# Side-chain swaps in a minibinder for a STAS/SEC14 domain-containing protein

The target is a STAS/SEC14 domain-containing protein from Clostridiaceae.

Target sequence: MLIKDSKGKYELTVDMERCIVYEKNVGLWNNEDVLRLHNEYVTKIVPLIKGREWFKCSDLREYAVSDITEEITNHVTWCVENNLFGAIIIVKNQAVAVEMQMNLCVLYSGMIYSPIVFSNLEEAEKWFNSHWI

Starting binder: NEKKEKILELLKELLEKADEKKEEFKDDPEMVMKLTLFIEAVDVLSEDLKEEDYRDFRIFLKKAKKLLEQIADENEDDFSDVYDIFIELIENQ

Predicted complex (target, then binder):
């Protein structure tokens, strides 16, 4: 399944065999972009997964540091409540990685969710093949 | 300019104080992780300022402030010096 954003800011693909959701994020985001993305997960992605544990792989190499803390926090919290097991982020610069780690640190009083960070999709696939089958 | 140099000096002081707190709390893995992340955020602020990326700087400053508030919330007195430097940073931007 391929889901494309009406405003061109994201693409979603689901690997049903491995239960991996691949997300690609593009450009400068605002909270409305996050709400639109979240609705795709609520109405289309998570219903397909039907209670299975799943992994999120987010390609952020074309994503710009953005002021989305409020809605990204709500989205990730909802994902965890709906069987998200873990996350990989793919970045080309440290600022985006630190932004996402800071967003997650604010979410979990007493427990810190930390995404696994890679610089390309090949590294992520090697990790999945070794650890997530 | 003079304002940019003042902010860079405050960022350096902030790093030094955060490193001191990281050593002080070295037996608290959760605090060490939060302080490490805060230090990385201050490094990003420094780089944004040097590259004159003021939009990213302002966004990241807001995010770093929220992280520092989380760090200090449980240990307010222990982090007053770090917090005071950060407030001076905000006032000089």
């Amino acid at each position: 399944m391929l889901i494309k954003d009406s405003k061109g800011k994201y693409e979603l693909t689901v690997d049903m065999e491995r239960c991996i959701v691949y997300e690609k994020n593009v450009g400068l985001w605002n909270n409305e972009d996050v709400l639109r993305l979240h609705n795709e997960y609520v109405t289309k992605i998570v219903p397909l997964i039907k209670g299975r544990e799943w992994f999120k792989c987010s390609d952020l190499r074309e994503y710009a540091v953005s002021d989305i803390t409020e809605e990204i926090t709500n989205h990730v919290t909802w994902c965890v409540e709906n069987n998200l097991f873990g996350a990989i982020i793919i970045v080309k610069n440290q600022a985006v990685a630190v932004e996402m780690q800071m967003n997650l640190c604010v979410l979990y009083s007493g427990m810190i969710y930390s995404p696994i960070v890679f610089s390309n999709l090949e590294e992520a696939e090697k990790w999945f093949n070794s650890h997530w089958i | 300019n003079e304002k940019k140099e003042k902010i860079l000096e405050l960022l350096k002081e902030l790093l030094e104080k955060a490193d001191e707190k990281k050593e002080e709390f070295k037996d608290d893995p959760e605090m060490v992780m939060k302080l490490t992340l805060f230090i990385e955020a201050v490094d990003v602020l420094s780089e944004d300022l040097k590259e004159e990326d003021y939009r990213d700087f302002r966004i990241f400053l807001k995010k770093a402030k929220k992280l520092l508030e989380q760090i200090a919330d449980e240990n307010e007195d222990d982090f007053s010096d770090v917090y005071d430097i950060f407030i001076e940073l905000i006032e000089n931007q």

All structures and outcomes here come from a structural model, so they are plausible predictions that no experiment has checked.

## Trial 1: E30D/L37F/E40W

In the binder's second helix, Glu30 grazes target Gly110 and Ile112, Leu37 packs against target Gln101, Met102 and Cys105, and Glu40 meets target Val98. The swaps are predicted to impair binding greatly, so the start remains the working design. No reliable pose emerges; two large rings may crowd the target helix.

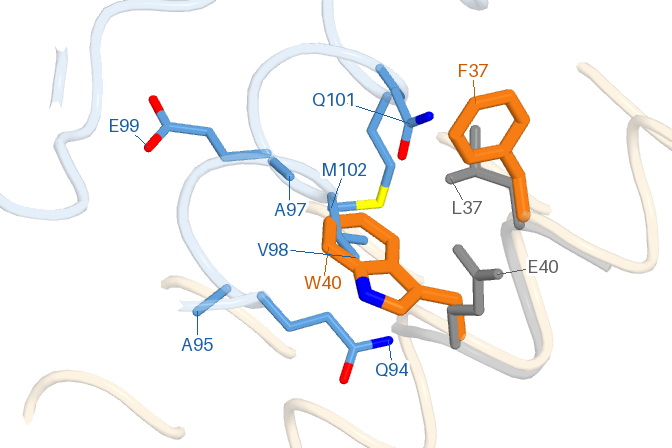
L37F/E40W overlaid on the earlier pose near target Val98, Gln101 and Met102, with old side chains gray, new ones orange and target residues blue. Each close-up shows one of several predicted models, with close polar atoms joined by dashes; the text goes by what most predictions agree on, which may be fewer bonds.

## Trial 2: F60Y/K62Y/A64I

In the binder's third helix, Phe60 lies against target Val65, Ala95, Val98, Glu99 and Met102, Lys62 forms a salt bridge with target Asp67, and Ala64 has no steady partner. The variant comes out far behind in the prediction. Its placement is uncertain, but losing a charge pair and pushing a hydroxyl into a mostly nonpolar patch could both be costly.

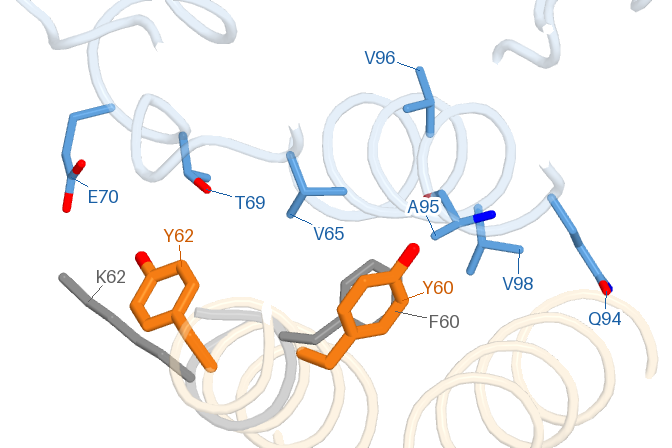
F60Y/K62Y overlaid on the earlier pose near target Val65, Thr69 and Ala95.

## Trial 3: E40L/I59A/L67H

Binder Glu40 touches target Val98, Ile59 covers the target's Val65–Asp67 loop, and Leu67 rests on target Met102 and Cys105. A large predicted loss follows, with no dependable pose. Alanine and histidine probably give up hydrophobic packing on the loop and helix respectively.

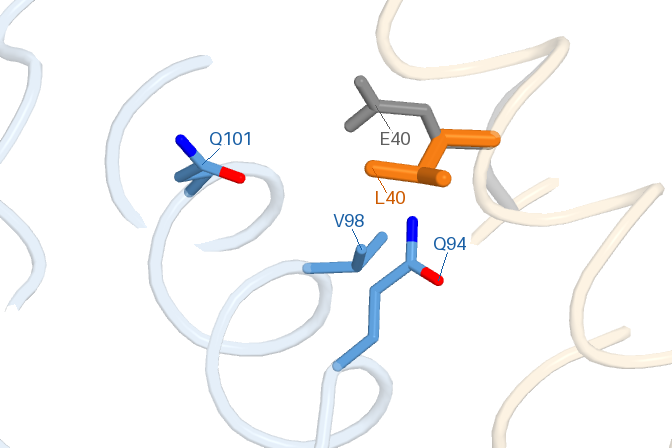
E40L overlaid on the earlier pose beside target Gln94, Val98 and Gln101.

## Trial 4: E30D/E40Y/L67R

Binder Glu30 skims target Gly110 and Ile112, Glu40 meets target Val98, and Leu67 contacts target Met102 and Cys105. This variant is predicted to bind much more weakly. The model cannot place it firmly, perhaps because arginine brings charge to a nonpolar contact.

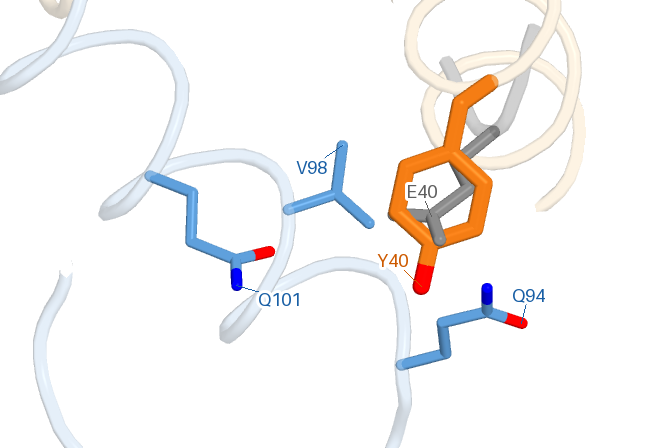
E40Y overlaid on the earlier pose beside target Gln94, Val98 and Gln101.

## Trial 5: A41V/R55T

Binder Ala41 sits against target Met102, while Arg55 leans on target Leu28 and hydrogen-bonds to the backbone of target Val65. The prediction puts the pair far behind, without a settled pose. Valine may be too bulky here, and threonine is probably too short to reach that backbone.

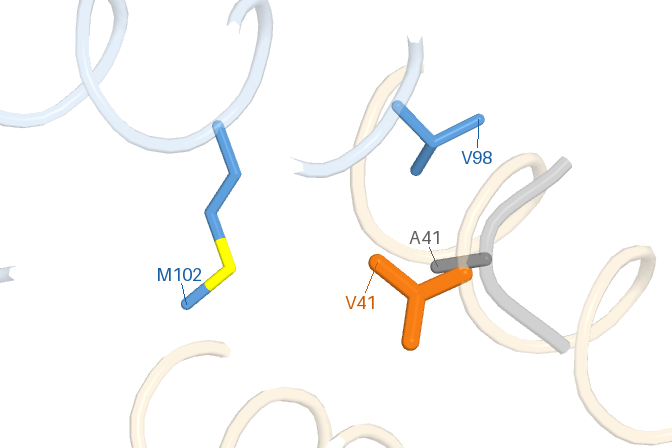
A41V beside target Val98 and Met102.

## Trial 6: E40K/A64N

Binder Glu40 lies against target Val98, and Ala64 makes no lasting target contact. The result is a large predicted loss and an unresolved pose. The old contacts do not explain this, though asparagine's low helix propensity may contribute.

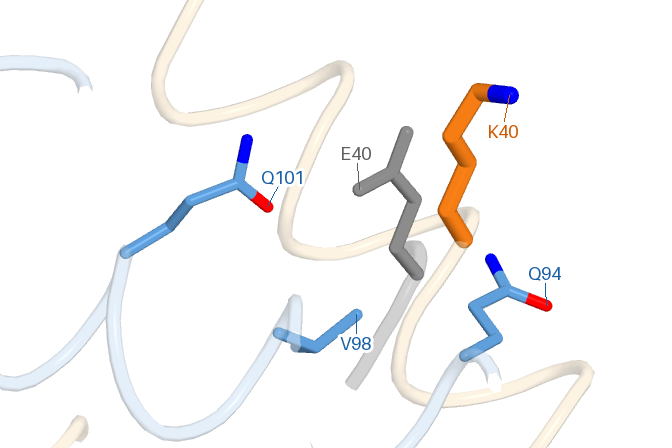
E40K overlaid on the earlier pose beside target Gln94, Val98 and Gln101.

## Trial 7: L37N/K63D

Binder Leu37 covers target Gln101, Met102 and Cys105. Binder Lys63 hydrogen-bonds to target Thr69, Asn103 and the Ser66 backbone, packs against target Met102 and Glu99, and forms a salt bridge with the latter. Changing both is predicted to impair binding severely. No clear pose forms; aspartate likely repels Glu99, and asparagine offers little nonpolar surface.

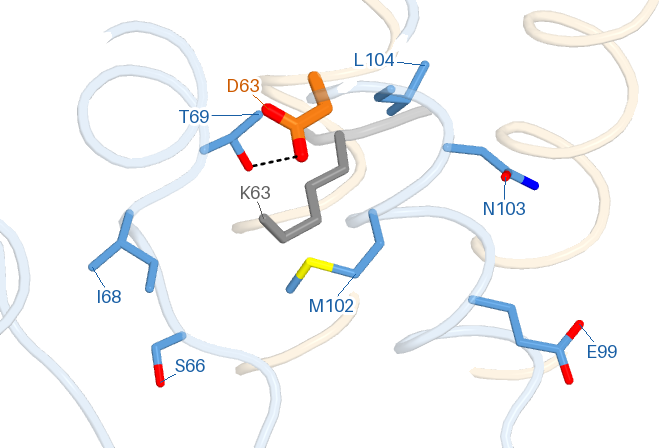
K63D among target Ser66, Thr69, Glu99 and Asn103.

## Trial 8: F60L/K63I/Q70V

Binder Phe60 occupies the patch between target Val65 and Met102, Lys63 bonds with target Ser66, Thr69, Glu99 and Asn103, and Gln70 touches target Val106. Together the swaps come out far behind in the prediction. With no trustworthy pose, the cause is unclear, although isoleucine, branched near the backbone, may fit poorly at 63.

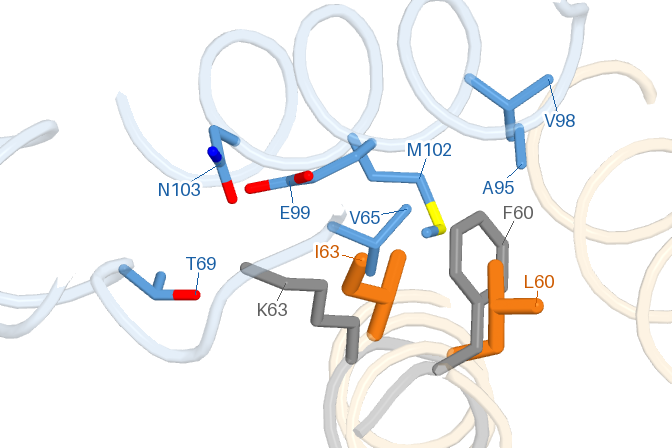
K63I/F60L overlaid on the earlier pose near target Val65, Thr69, Glu99 and Met102.

## Trial 9: E40V/R55V/F60N

Binder Glu40 meets target Val98, Arg55 holds the target's Val65 backbone, and Phe60 spans target Val65 to Met102. Binding is predicted to be far weaker, and the pose is indefinite. Valine cannot make arginine's hydrogen bond, and asparagine likely suits the greasy patch poorly.

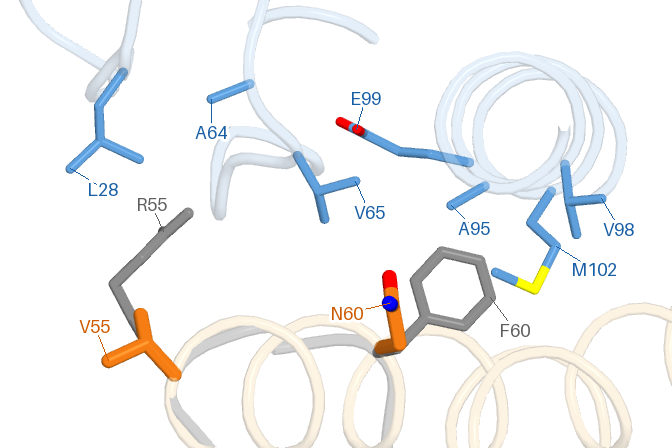
F60N/R55V overlaid on the earlier pose near target Leu28, Val65 and Met102.

## Trial 10: E30F/A41K

Binder Glu30 brushes target Gly110 and Ile112, and Ala41 faces target Met102. These swaps bring a large predicted loss. The binder finds no firm placement, possibly because a long, charged lysine cannot fit where alanine sits.

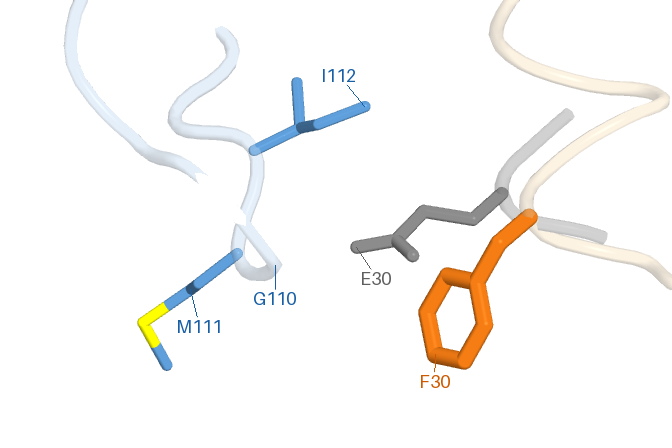
E30F overlaid on the earlier pose beside target Gly110, Met111 and Ile112.

## Trial 11: E30M/E40A/F60V

Binder Glu30 lightly contacts target Gly110 and Ile112, Glu40 rests on target Val98, and Phe60 fills the space between target Val65 and Met102. The variant is predicted to bind much more weakly, leaving the working design unchanged. Its pose is unreliable; valine may be too short for that space.

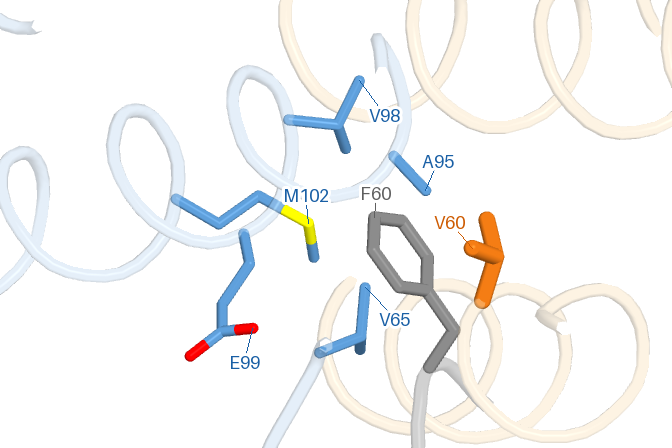
F60V among target Val65, Ala95, Glu99 and Met102.

## Trial 12: E30D/F60L/Q70V

Binder Glu30 grazes target Gly110 and Ile112, Phe60 contacts target Val65, Ala95, Val98, Glu99 and Met102, and Gln70 meets target Val106. The swaps are predicted to improve binding greatly, and all three enter the working design.

Binder Asp30 just reaches target Gly110, Leu60 keeps target Val65, Ala95 and Glu99, and Val70 stays on target Val106. Elsewhere, binder Val44 gains target Gln94 and Val98, binder Leu67 gains target Val106, and binder Glu40 stops packing against target Val98. Smaller side chains may let the helices settle better, though no swap can be credited alone. Trial 8 shares F60L/Q70V, so its loss points to K63I or the absence of E30D.

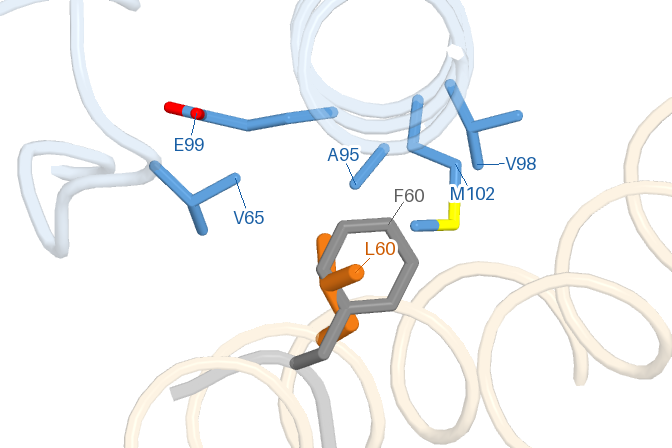
F60L among target Val65, Ala95, Val98, Glu99 and Met102.

## Trial 13: D53N/K63L

Binder Asp53, in a loop, has no steady target partner. Binder Lys63 now hydrogen-bonds to target Thr69 and Asn103, packs against target Glu99 and Met102, and retains its salt bridge to Glu99. The pair comes out ahead in the prediction, and both swaps join the working design.

Asn53 also makes no steady contact, while Leu63 packs against the same target residues as lysine. Binder Lys34 gains target Gly110, and binder Val70 gains target Ser109. Binder Leu37, Val44 and Leu60 lose target Cys105, Val98 and Ala95, respectively. Leucine may fill the site without the cost of stripping water from a charge, but D53N could also contribute.

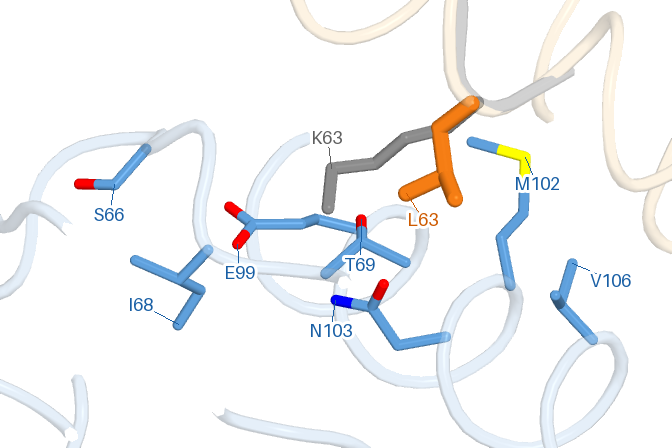
K63L among target Thr69, Glu99, Met102 and Asn103.

## Trial 14: M33L/L60N/L63H

Binder Met33 touches target Ile112, Leu60 meets target Val65 and Glu99, and Leu63 nestles among target Thr69, Glu99, Met102 and Asn103. A large predicted loss results, and the swaps are dropped. No convincing pose remains, plausibly because two central leucines turn polar.

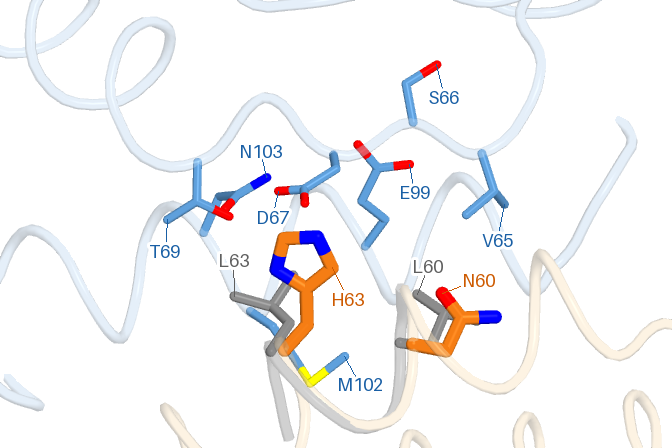
L63H/L60N overlaid on the earlier pose near target Val65, Thr69, Glu99 and Met102.

## Trial 15: E40M/L60T

Binder Glu40 now only skims target Val98 and Gln101, while Leu60 rests on target Val65 and Glu99. The prediction leaves this variant far behind the working design, its position uncertain. Threonine, short and branched like the valine of trial 11, may underfill the site.

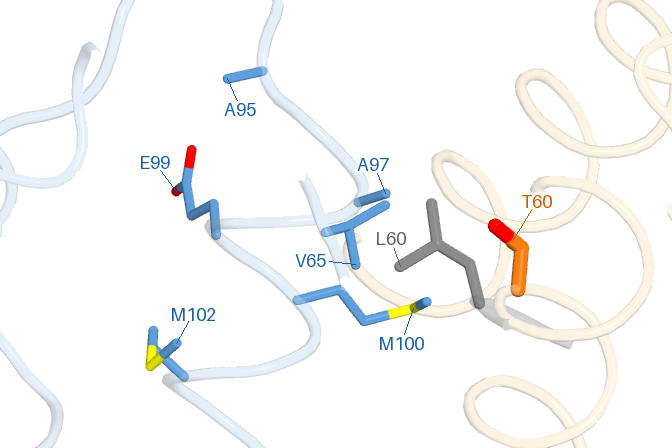
L60T near target Val65, Ala95, Glu99 and Met102.

## Trial 16: D56A/L60N/L63A

Binder Asp56 and Leu60 both contact target Val65, and Leu63 lies among target Thr69, Glu99, Met102 and Asn103. The swaps are predicted to impair binding sharply and are not kept. The pose is unresolved; smaller side chains probably hollow out the center of the interface.

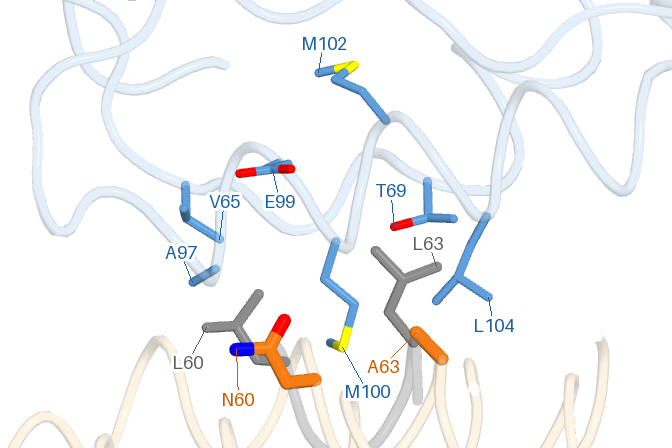
L63A/L60N overlaid on the earlier pose near target Val65, Thr69, Glu99 and Met102.

## The final design and what the predictions favor

The best design, from trial 13, carries E30D/D53N/F60L/K63L/Q70V. It has a confidently modelled interface and is predicted to bind far more tightly than the start.

Final binder: NEKKEKILELLKELLEKADEKKEEFKDDPDMVMKLTLFIEAVDVLSEDLKEENYRDFRILLKLAKKLLEVIADENEDDFSDVYDIFIELIENQ

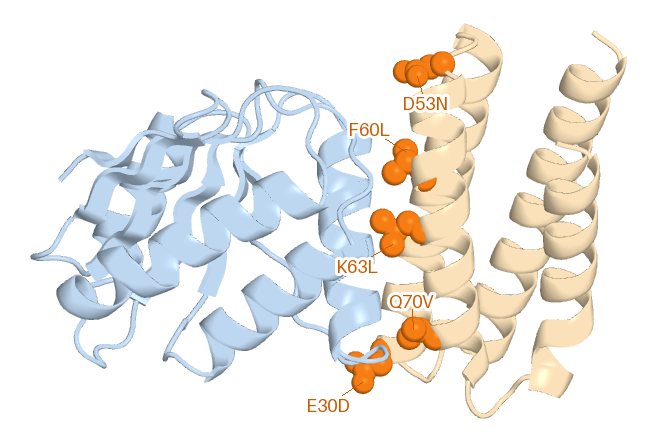
The final complex, with the target pale blue, the binder pale orange and side chains that differ from the start as orange spheres.

The predictions favor moderately sized nonpolar side chains along the target helix around Met102. Binder Leu37, Ala41, Leu63 and Leu67 surround that methionine, Leu60 spans target Val65 and Glu99, and Val44 and Val70 pack at either end. At the target's Val65–Asp67 loop, the favored design keeps Ile59 for packing, Arg55 for a backbone hydrogen bond and Lys62 for a salt bridge.

Every trial combines swaps, so single-position lessons are tentative. The predictions argue against enlarging binder Ala41, placing polar or short side chains at 60, polar ones at 37 or 67, or aspartate, histidine, isoleucine or alanine at 63. Every variant replacing binder Glu40 also falls behind in the prediction, although its light contact does not explain why.